User: The target is a DUF3562 domain-containing protein from Microbacterium.

Target sequence: MSEDKVADEAKAIVEITERLRERFPDASPQSVADAVEAARASFSESKVRDFIPVLIERDAKQRLKAARSQ

Starting nanobody sequence: EVQLVESGGGLVQPGGSLRLSCAASGFTISSYDMSWVRQAPGKGLEWIGRISPGGSTSYNPSLKSLVTISRDNSKNTLYLQMNSLRAEDTATYYCAKLERIRISRSRTLYTAAYWGQGTTVTVSS

In silico complex, binder last:
């Protein structure tokens, strides 16, 4: 993956993290960051990168919801 | 209020076909990129495809031969046609309203804040 694509995905990760912090204000900033990173890592093998942020945000949200029900 | 409601899931035999629907309210589907995503039990989310405001489609290459995305703008409804179904296609299927992330390059990235509750498809061998 080119450095430009890495930078573009990093911008998407920042946006997702900010949106999830707003959605889950009771979650610590680190727990939100951990959920986003876990989601990002789970899609590392995907060939279709333009839609990966969609999947990352949904997966991270599911992880944060699961943690709240604990 | 934006709502997306999937329907049309159920039990289908291997080799069968099924059309899923996603009824949208609170916005006009032809003004936004719309997508289908699925999640098999115990597995991660898998992107299926997208339809643009202009009606152009793009698909996950691994699913391209099995699926067709369409919409009926007069019914504000998105569709997913699935053919030649196998047990591995057992999953919960979601529709999502996409939003573009502004980037300074020619690439477009997407996020989605609005998802349906999902409809479950079971392919029974």
């Amino acid at each position: 993956m080119s450095e430009d694509k890495v930078a573009d995905e990093a911008k998407a990760i920042v946006e997702i993290t900010e949106r999830l912090r707003e959605r889950f204000p009771d979650a610590s900033p680190q727990s939100v960051a951990d959920a986003v990173e876990a989601a990002r890592a789970s899609f590392s093998e995907s060939k279709v990168r333009d839609f990966i942020p969609v999947l990352i945000e949904r997966d991270a949200k599911q992880r944060l919801k699961a943690a709240r029900s604990q | 209020e934006v709502q997306l409601v999937e329907s049309g899931g159920g039990l289908v035999q291997p080799g069968g076909s099924l059309r899923l629907s996603c009824a949208a309210s609170g916005f006009t589907i032809s003004s936004y990129d719309m997508s289908w995503v699925r999640q098999a039990p115990g597995k991660g989310l898998e992107w299926i495809g997208r339809i643009s405001p202009g009606g152009s489609t793009s698909y996950n290459p691994s699913l391209k031969s099995l699926v067709t995305i369409s919409r009926d703008n007069s019914k504000n409804t998105l569709y997913l046609q699935m053919n030649s179904l196998r047990a591995e296609d057992t999953a919960t299927y979601y529709c999502a309203k996409l939003e573009r992330i502004r980037i300074s390059r020619s690439r477009t990235l997407y996020t989605a804040a609005y998802w349906g509750q999902g409809t479950t498809v079971t392919v029974s061998s």

All structures and binding outcomes here come from computation rather than measurement.

The first trial makes I101->V and A112->I in the binder's CDR3, numbering each chain sequentially. I101 has no stable target contact, and A112 grazes target R19, V54 and E57. Is the pair an upgrade?

Advisor: No, it is predicted to be more of a sidegrade. V101 makes no lasting contact, and I112 only brushes target R19 and V54. Contacts shift elsewhere without net benefit, so the starting design remains the template for further substitutions.

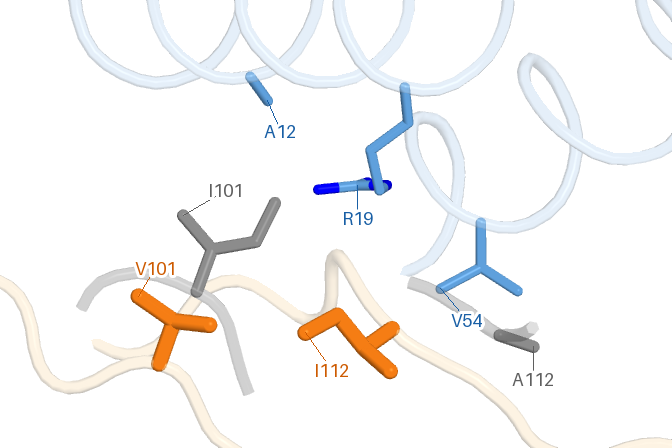
A112->I and I101->V are shown with target A12, R19 and V54, with old side chains gray, new ones orange and target residues blue. Only one of the repeated predictions is pictured each time, with dashes for its possible hydrogen bonds; the discussion ignores those that don't recur across predictions.

User: Binder L109, in CDR3, rests against target D8 and D50. Evaluate the effect of L109->G on predicted affinity.

Advisor: There is no discernible effect on predicted affinity. Glycine gives up both contacts, which suggests that leucine gains little from these acidic neighbours. The template keeps L109.

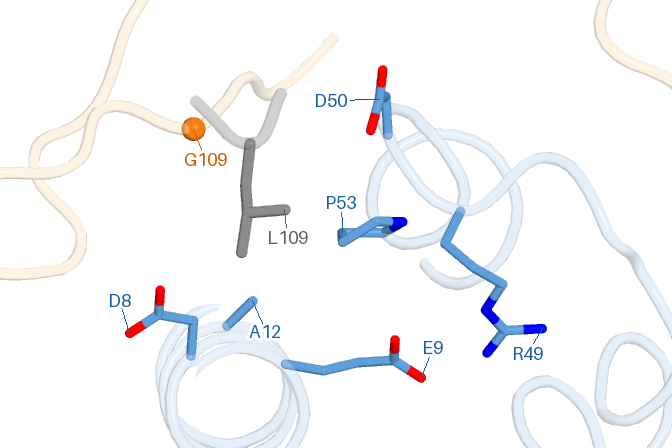
L109->G is shown with target D8, E9, A12, R49, D50 and P53.

User: Binder A112 lightly touches target R19, V54 and E57. Is the target expected to be bound less tightly after A112->V?

Advisor: Yes, far less tightly in the prediction, so A112 stays. No reliable bound arrangement emerges, leaving no contacts to interpret. Size alone is a poor explanation, since the larger isoleucine is tolerated alongside I101->V.

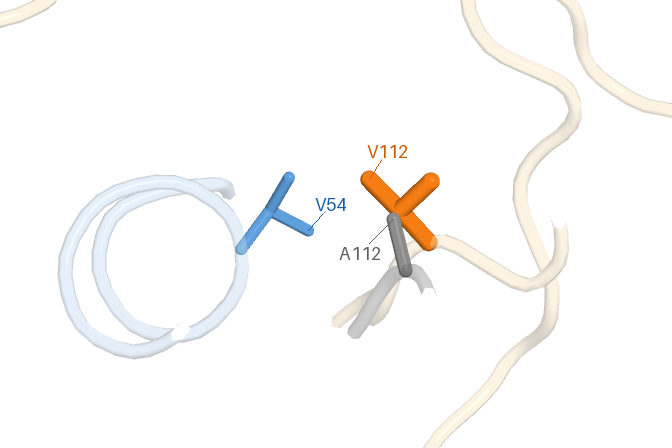
A112->V is shown with target V54.

User: Binder S35, in CDR1, has no lasting target contact, and I103, in CDR3, skims target D8. Is S35->L with I103->F an upgrade?

Advisor: Yes, a predicted upgrade, and both enter the template. L35 meets target F51, while F103 has no steady partner. Binder Q39 gains a hydrogen bond to target Q62, and binder R50 a salt bridge to target D50. Leucine covering an aromatic ring plausibly helps, but neither substitution is tested alone.

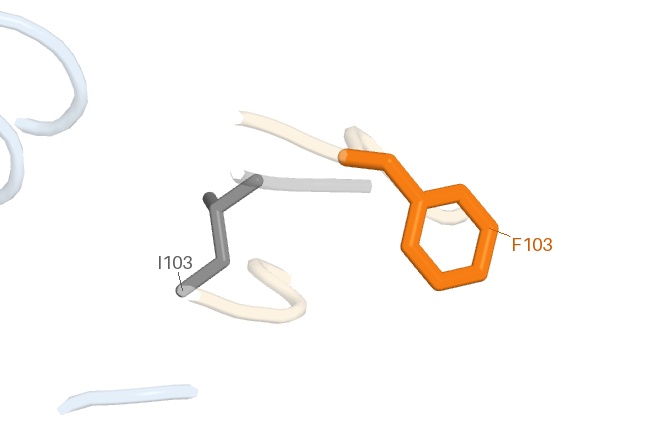
I103->F is shown with the old binder laid onto the new pose and no target residue close enough to draw.

User: Binder R107, in CDR3, lies against target K5, which is also positive. Is the target expected to be bound less tightly after R107->H?

Advisor: No, it is predicted to be bound more tightly, and H107 joins the template. Histidine touches target D4, K5 and D8 and hydrogen-bonds to D8. A mostly neutral ring probably eases repulsion from K5 while suiting the polar surface of this helix.

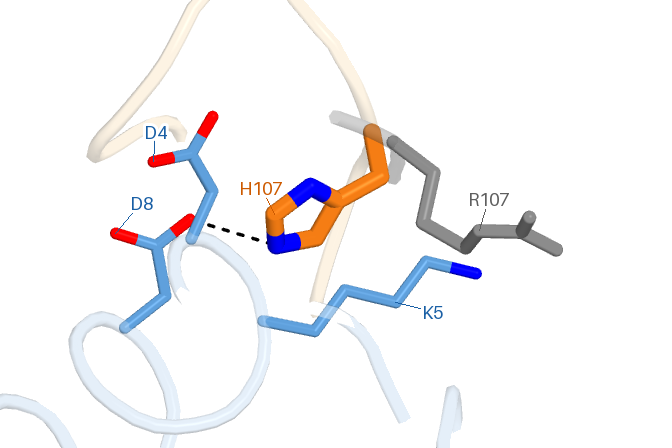
R107->H is shown with target D4, K5 and D8.

User: Binder H107 now contacts target D4, K5 and D8. Is H107->D an upgrade?

Advisor: No, a large predicted downgrade. Aspartate holds none of those contacts, although binder S106 picks up a hydrogen bond to target D8. Repulsion from the target's D4 and D8 likely outweighs any attraction to K5. H107 stays.

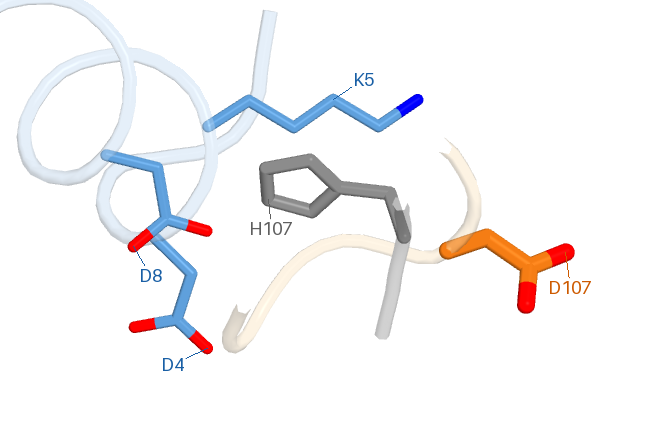
H107->D is shown with target D4, K5 and D8.

User: In the binder's CDR3, L98 sits against target F51 and V54, and S106 grazes target D4. How does L98->Q with S106->N affect computed affinity?

Advisor: Computed affinity decreases sharply, and neither is kept. Q98 retains target F51 but loses V54, and N106 has no stable contact. A polar amide may suit that hydrophobic patch poorly, though the trial cannot separate the two substitutions.

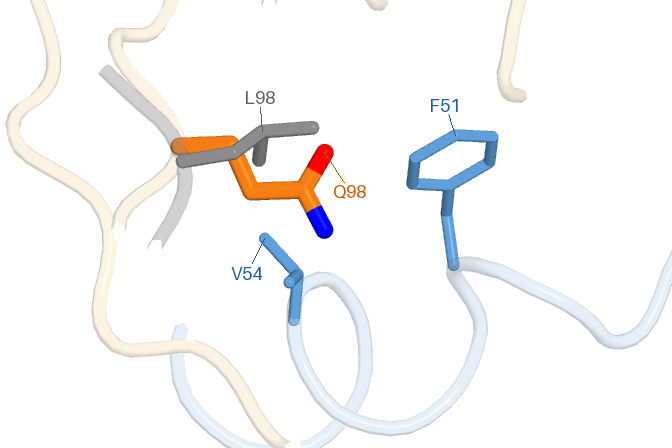
L98->Q is shown with target F51 and V54.

User: Take binder L98 again, touching target F51 and V54. Is the target expected to be bound less tightly after L98->V?

Advisor: Yes, less tightly in the model, so L98 stays. Valine contacts target V54 but no longer F51. It is still hydrophobic, so leucine's extra reach seems to matter.

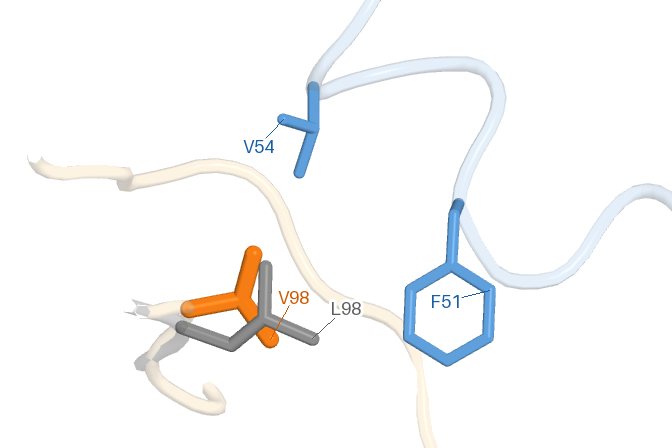
L98->V is shown with target F51 and V54.

User: Binder L35 touches target F51, and binder L109 lies along target D8, E9, D50 and P53. Is L35->F with L109->I an upgrade?

Advisor: No, a large downgrade in the prediction, and the template is unchanged. I109 keeps the same partners. F35 contacts target V54 instead of F51, while binder L98 loses its contact with V54. The ring may disturb the hydrophobic fit, but either substitution could be responsible.

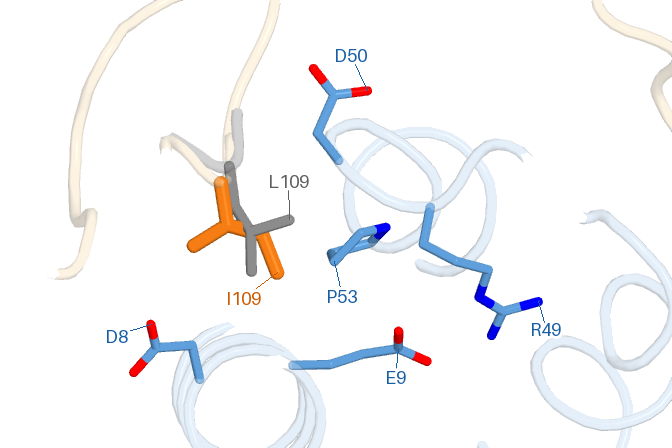
L109->I is shown with target D8, E9, R49, D50 and P53.

User: Binder L35 and the CDR3 residue Y110 both lean on target F51. Evaluate the effect of L35->Q with Y110->L on modelled affinity.

Advisor: Modelled affinity falls steeply, so both are dropped. Q35 only skims target F51, V54 and L55, while L110 still meets F51. Adding a polar group and removing an aromatic ring may each worsen the fit around F51, in unknown shares.

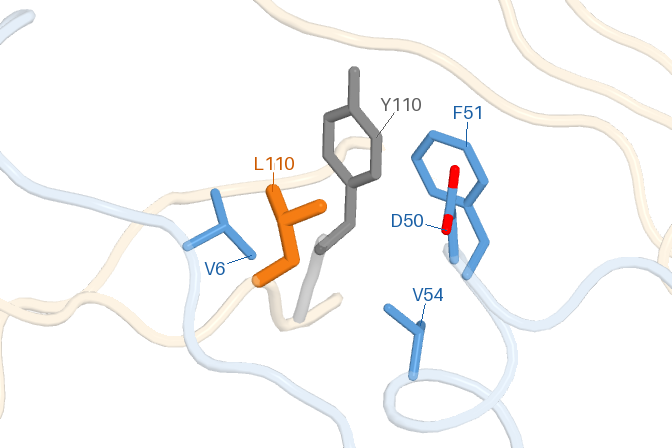
Y110->L is shown with target V6, D50, F51 and V54.

User: With binder L35 against target F51, is the target expected to be bound less tightly after L35->F alone?

Advisor: Yes, much less tightly by prediction, and L35 stays. F35 reaches target F51 and V54, but binder V37 loses target L55, and binder F103 loses target D8 and K11. The ring is probably too bulky and shifts the interface. It could also account for the earlier loss with L109->I.

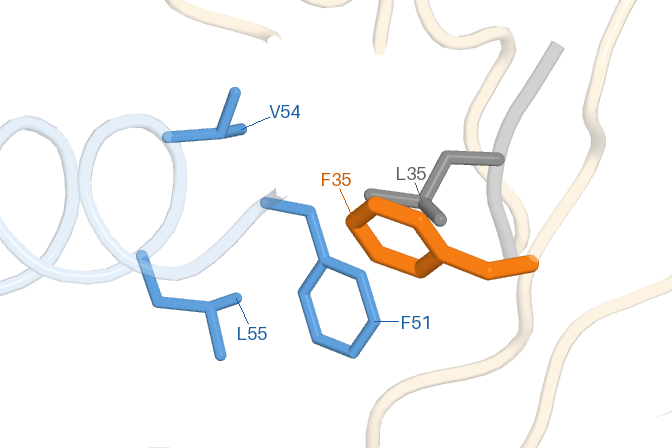
L35->F is shown with target F51, V54 and L55.

User: In the current template, binder F103 lies across target D8, K11, A12 and E15. Is F103->H an upgrade?

Advisor: No, more of a predicted sidegrade, so F103 remains. Histidine makes no persistent contact, suggesting that the phenyl ring's contacts with this largely charged stretch of helix contribute little.

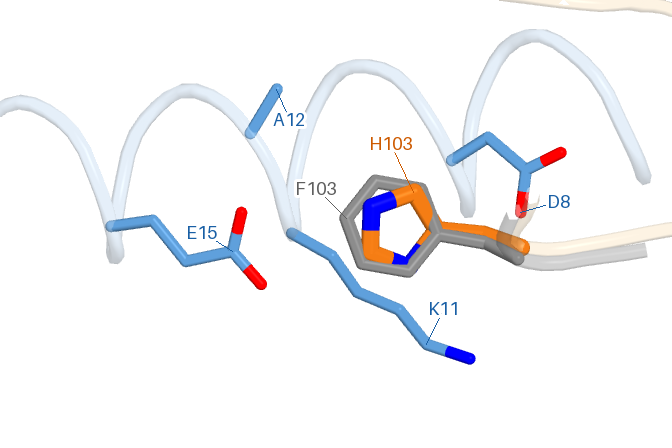
F103->H is shown with target D8, K11, A12 and E15.

User: Starting again from binder F103 on target D8, K11, A12 and E15, evaluate the effect of F103->R on predicted affinity.

Advisor: Predicted affinity shows no discernible change, and the template stands. Arginine finds no steady partner despite the acidic residues on that helix, while binder R102 comes to touch target D8. Position 103 appears tolerant.

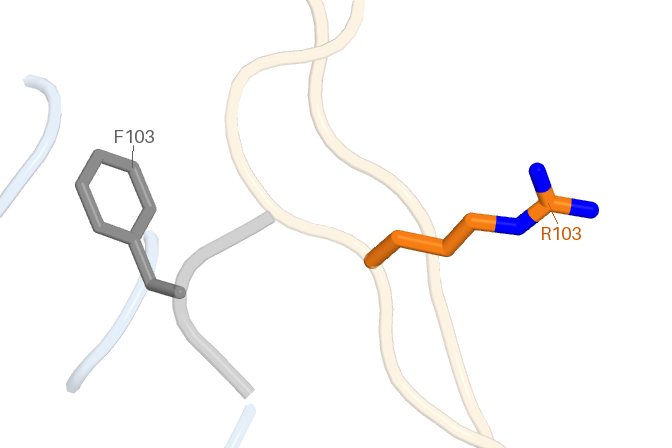
F103->R is shown with the old binder laid onto the new pose and no target residue near enough to draw.

User: Binder S106 just brushes target D4. Is the target expected to be bound less tightly after S106->G?

Advisor: No, more tightly according to the prediction, and G106 enters the template. Glycine has no stable contact, binder F103 loses target A12 and E15, and binder S104 loses its hydrogen bond to target D8. The contacts do not explain the gain, though glycine may let the loop turn with less strain.

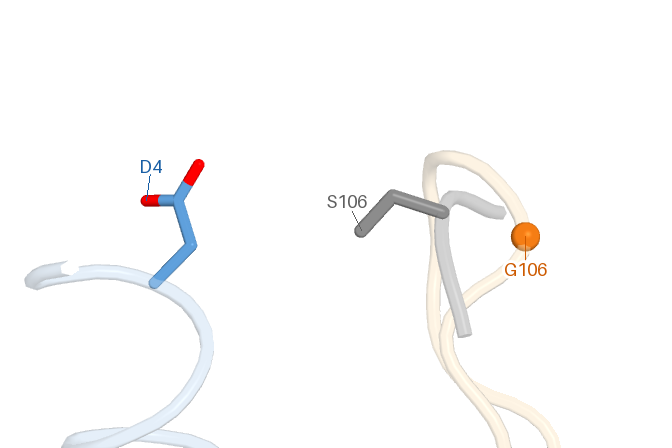
S106->G is shown with target D4.

User: Binder L35 rests on target F51, and binder A112 now sits against target V54. Is L35->V with A112->I an upgrade?

Advisor: No, a large computed downgrade, and neither is carried forward. V35 only grazes target F51, as I112 does target V54. The binder's framework residues W47 and P61 lose target L55 and V48, respectively. Valine may be too short, or isoleucine may fit this template poorly.

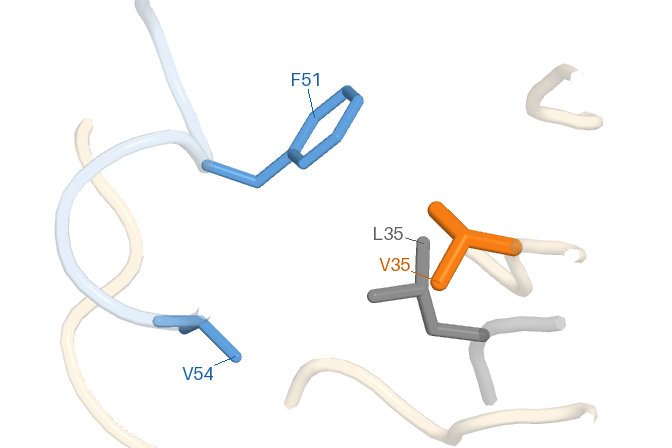
L35->V is shown with target F51 and V54.

User: Binder A112 contacts target V54. Evaluate the effect of A112->R on computed affinity.

Advisor: Computed affinity decreases greatly, so A112 stays. Arginine loses target V54 and lies near the target's positive R19, which now hydrogen-bonds to the backbone of binder T111 in place of their earlier bond. Charge repulsion and lost packing probably both contribute.

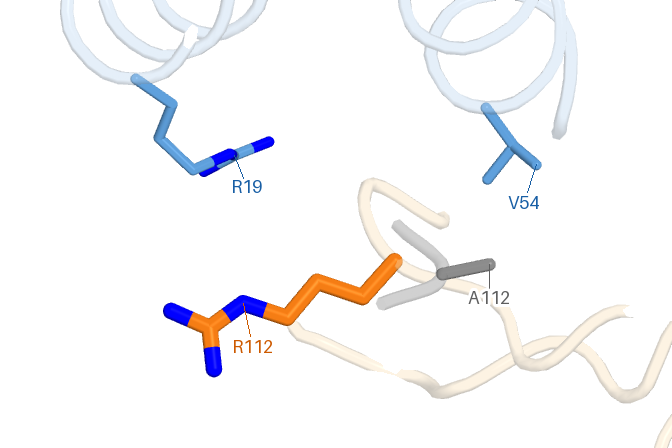
A112->R is shown with target R19 and V54.

User: Which design is best overall, and what does this target want from a binder?

Advisor: The best design carries S35->L, I103->F, S106->G and R107->H. It is predicted to bind far better than the start, with a confidently modelled interface.

Final sequence: EVQLVESGGGLVQPGGSLRLSCAASGFTISSYDMLWVRQAPGKGLEWIGRISPGGSTSYNPSLKSLVTISRDNSKNTLYLQMNSLRAEDTATYYCAKLERIRFSRGHTLYTAAYWGQGTTVTVSS

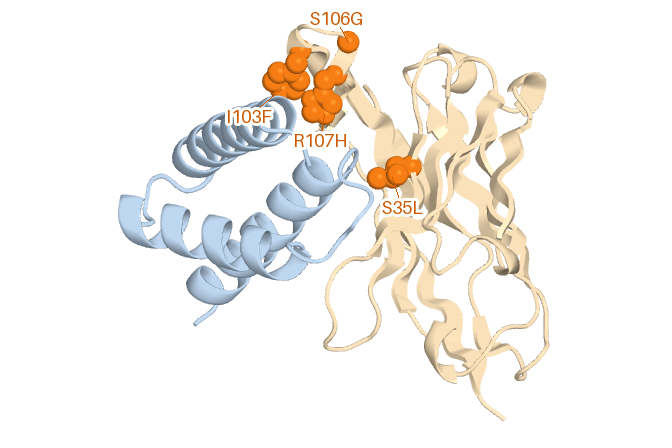
The final complex is shown with the target pale blue, the binder pale orange and side chains that differ from the start as orange spheres.

The predictions favor a closely fitted, mostly hydrophobic surface over target V48, F51, V54 and L55. Binder L35, W47, R50, L98 and Y110 surround target F51, while binder V37, P61, A112 and W115 cover the rest of the patch. Leucine fares best among the residues tried at 35 and 98, and alanine is the safest choice at 112.

At the polar edges, the predictions favor histidine at binder 107, hydrogen-bonded to target D8, with glycine at 106. Binder R105 forms a salt bridge to target D4. Hydrogen bonds link binder Q39 to target Q62, binder T111 to target R19 and E57, and the backbones of binder Y110 and target D50. Binder positions 103 and 109 appear less demanding.

The predictions disfavor a bulky ring at binder 35, shortening 98 to valine, a negative charge at 107, and valine or arginine at 112. Glutamine at 35 or 98 also looks unfavorable, though that evidence comes only from paired substitutions.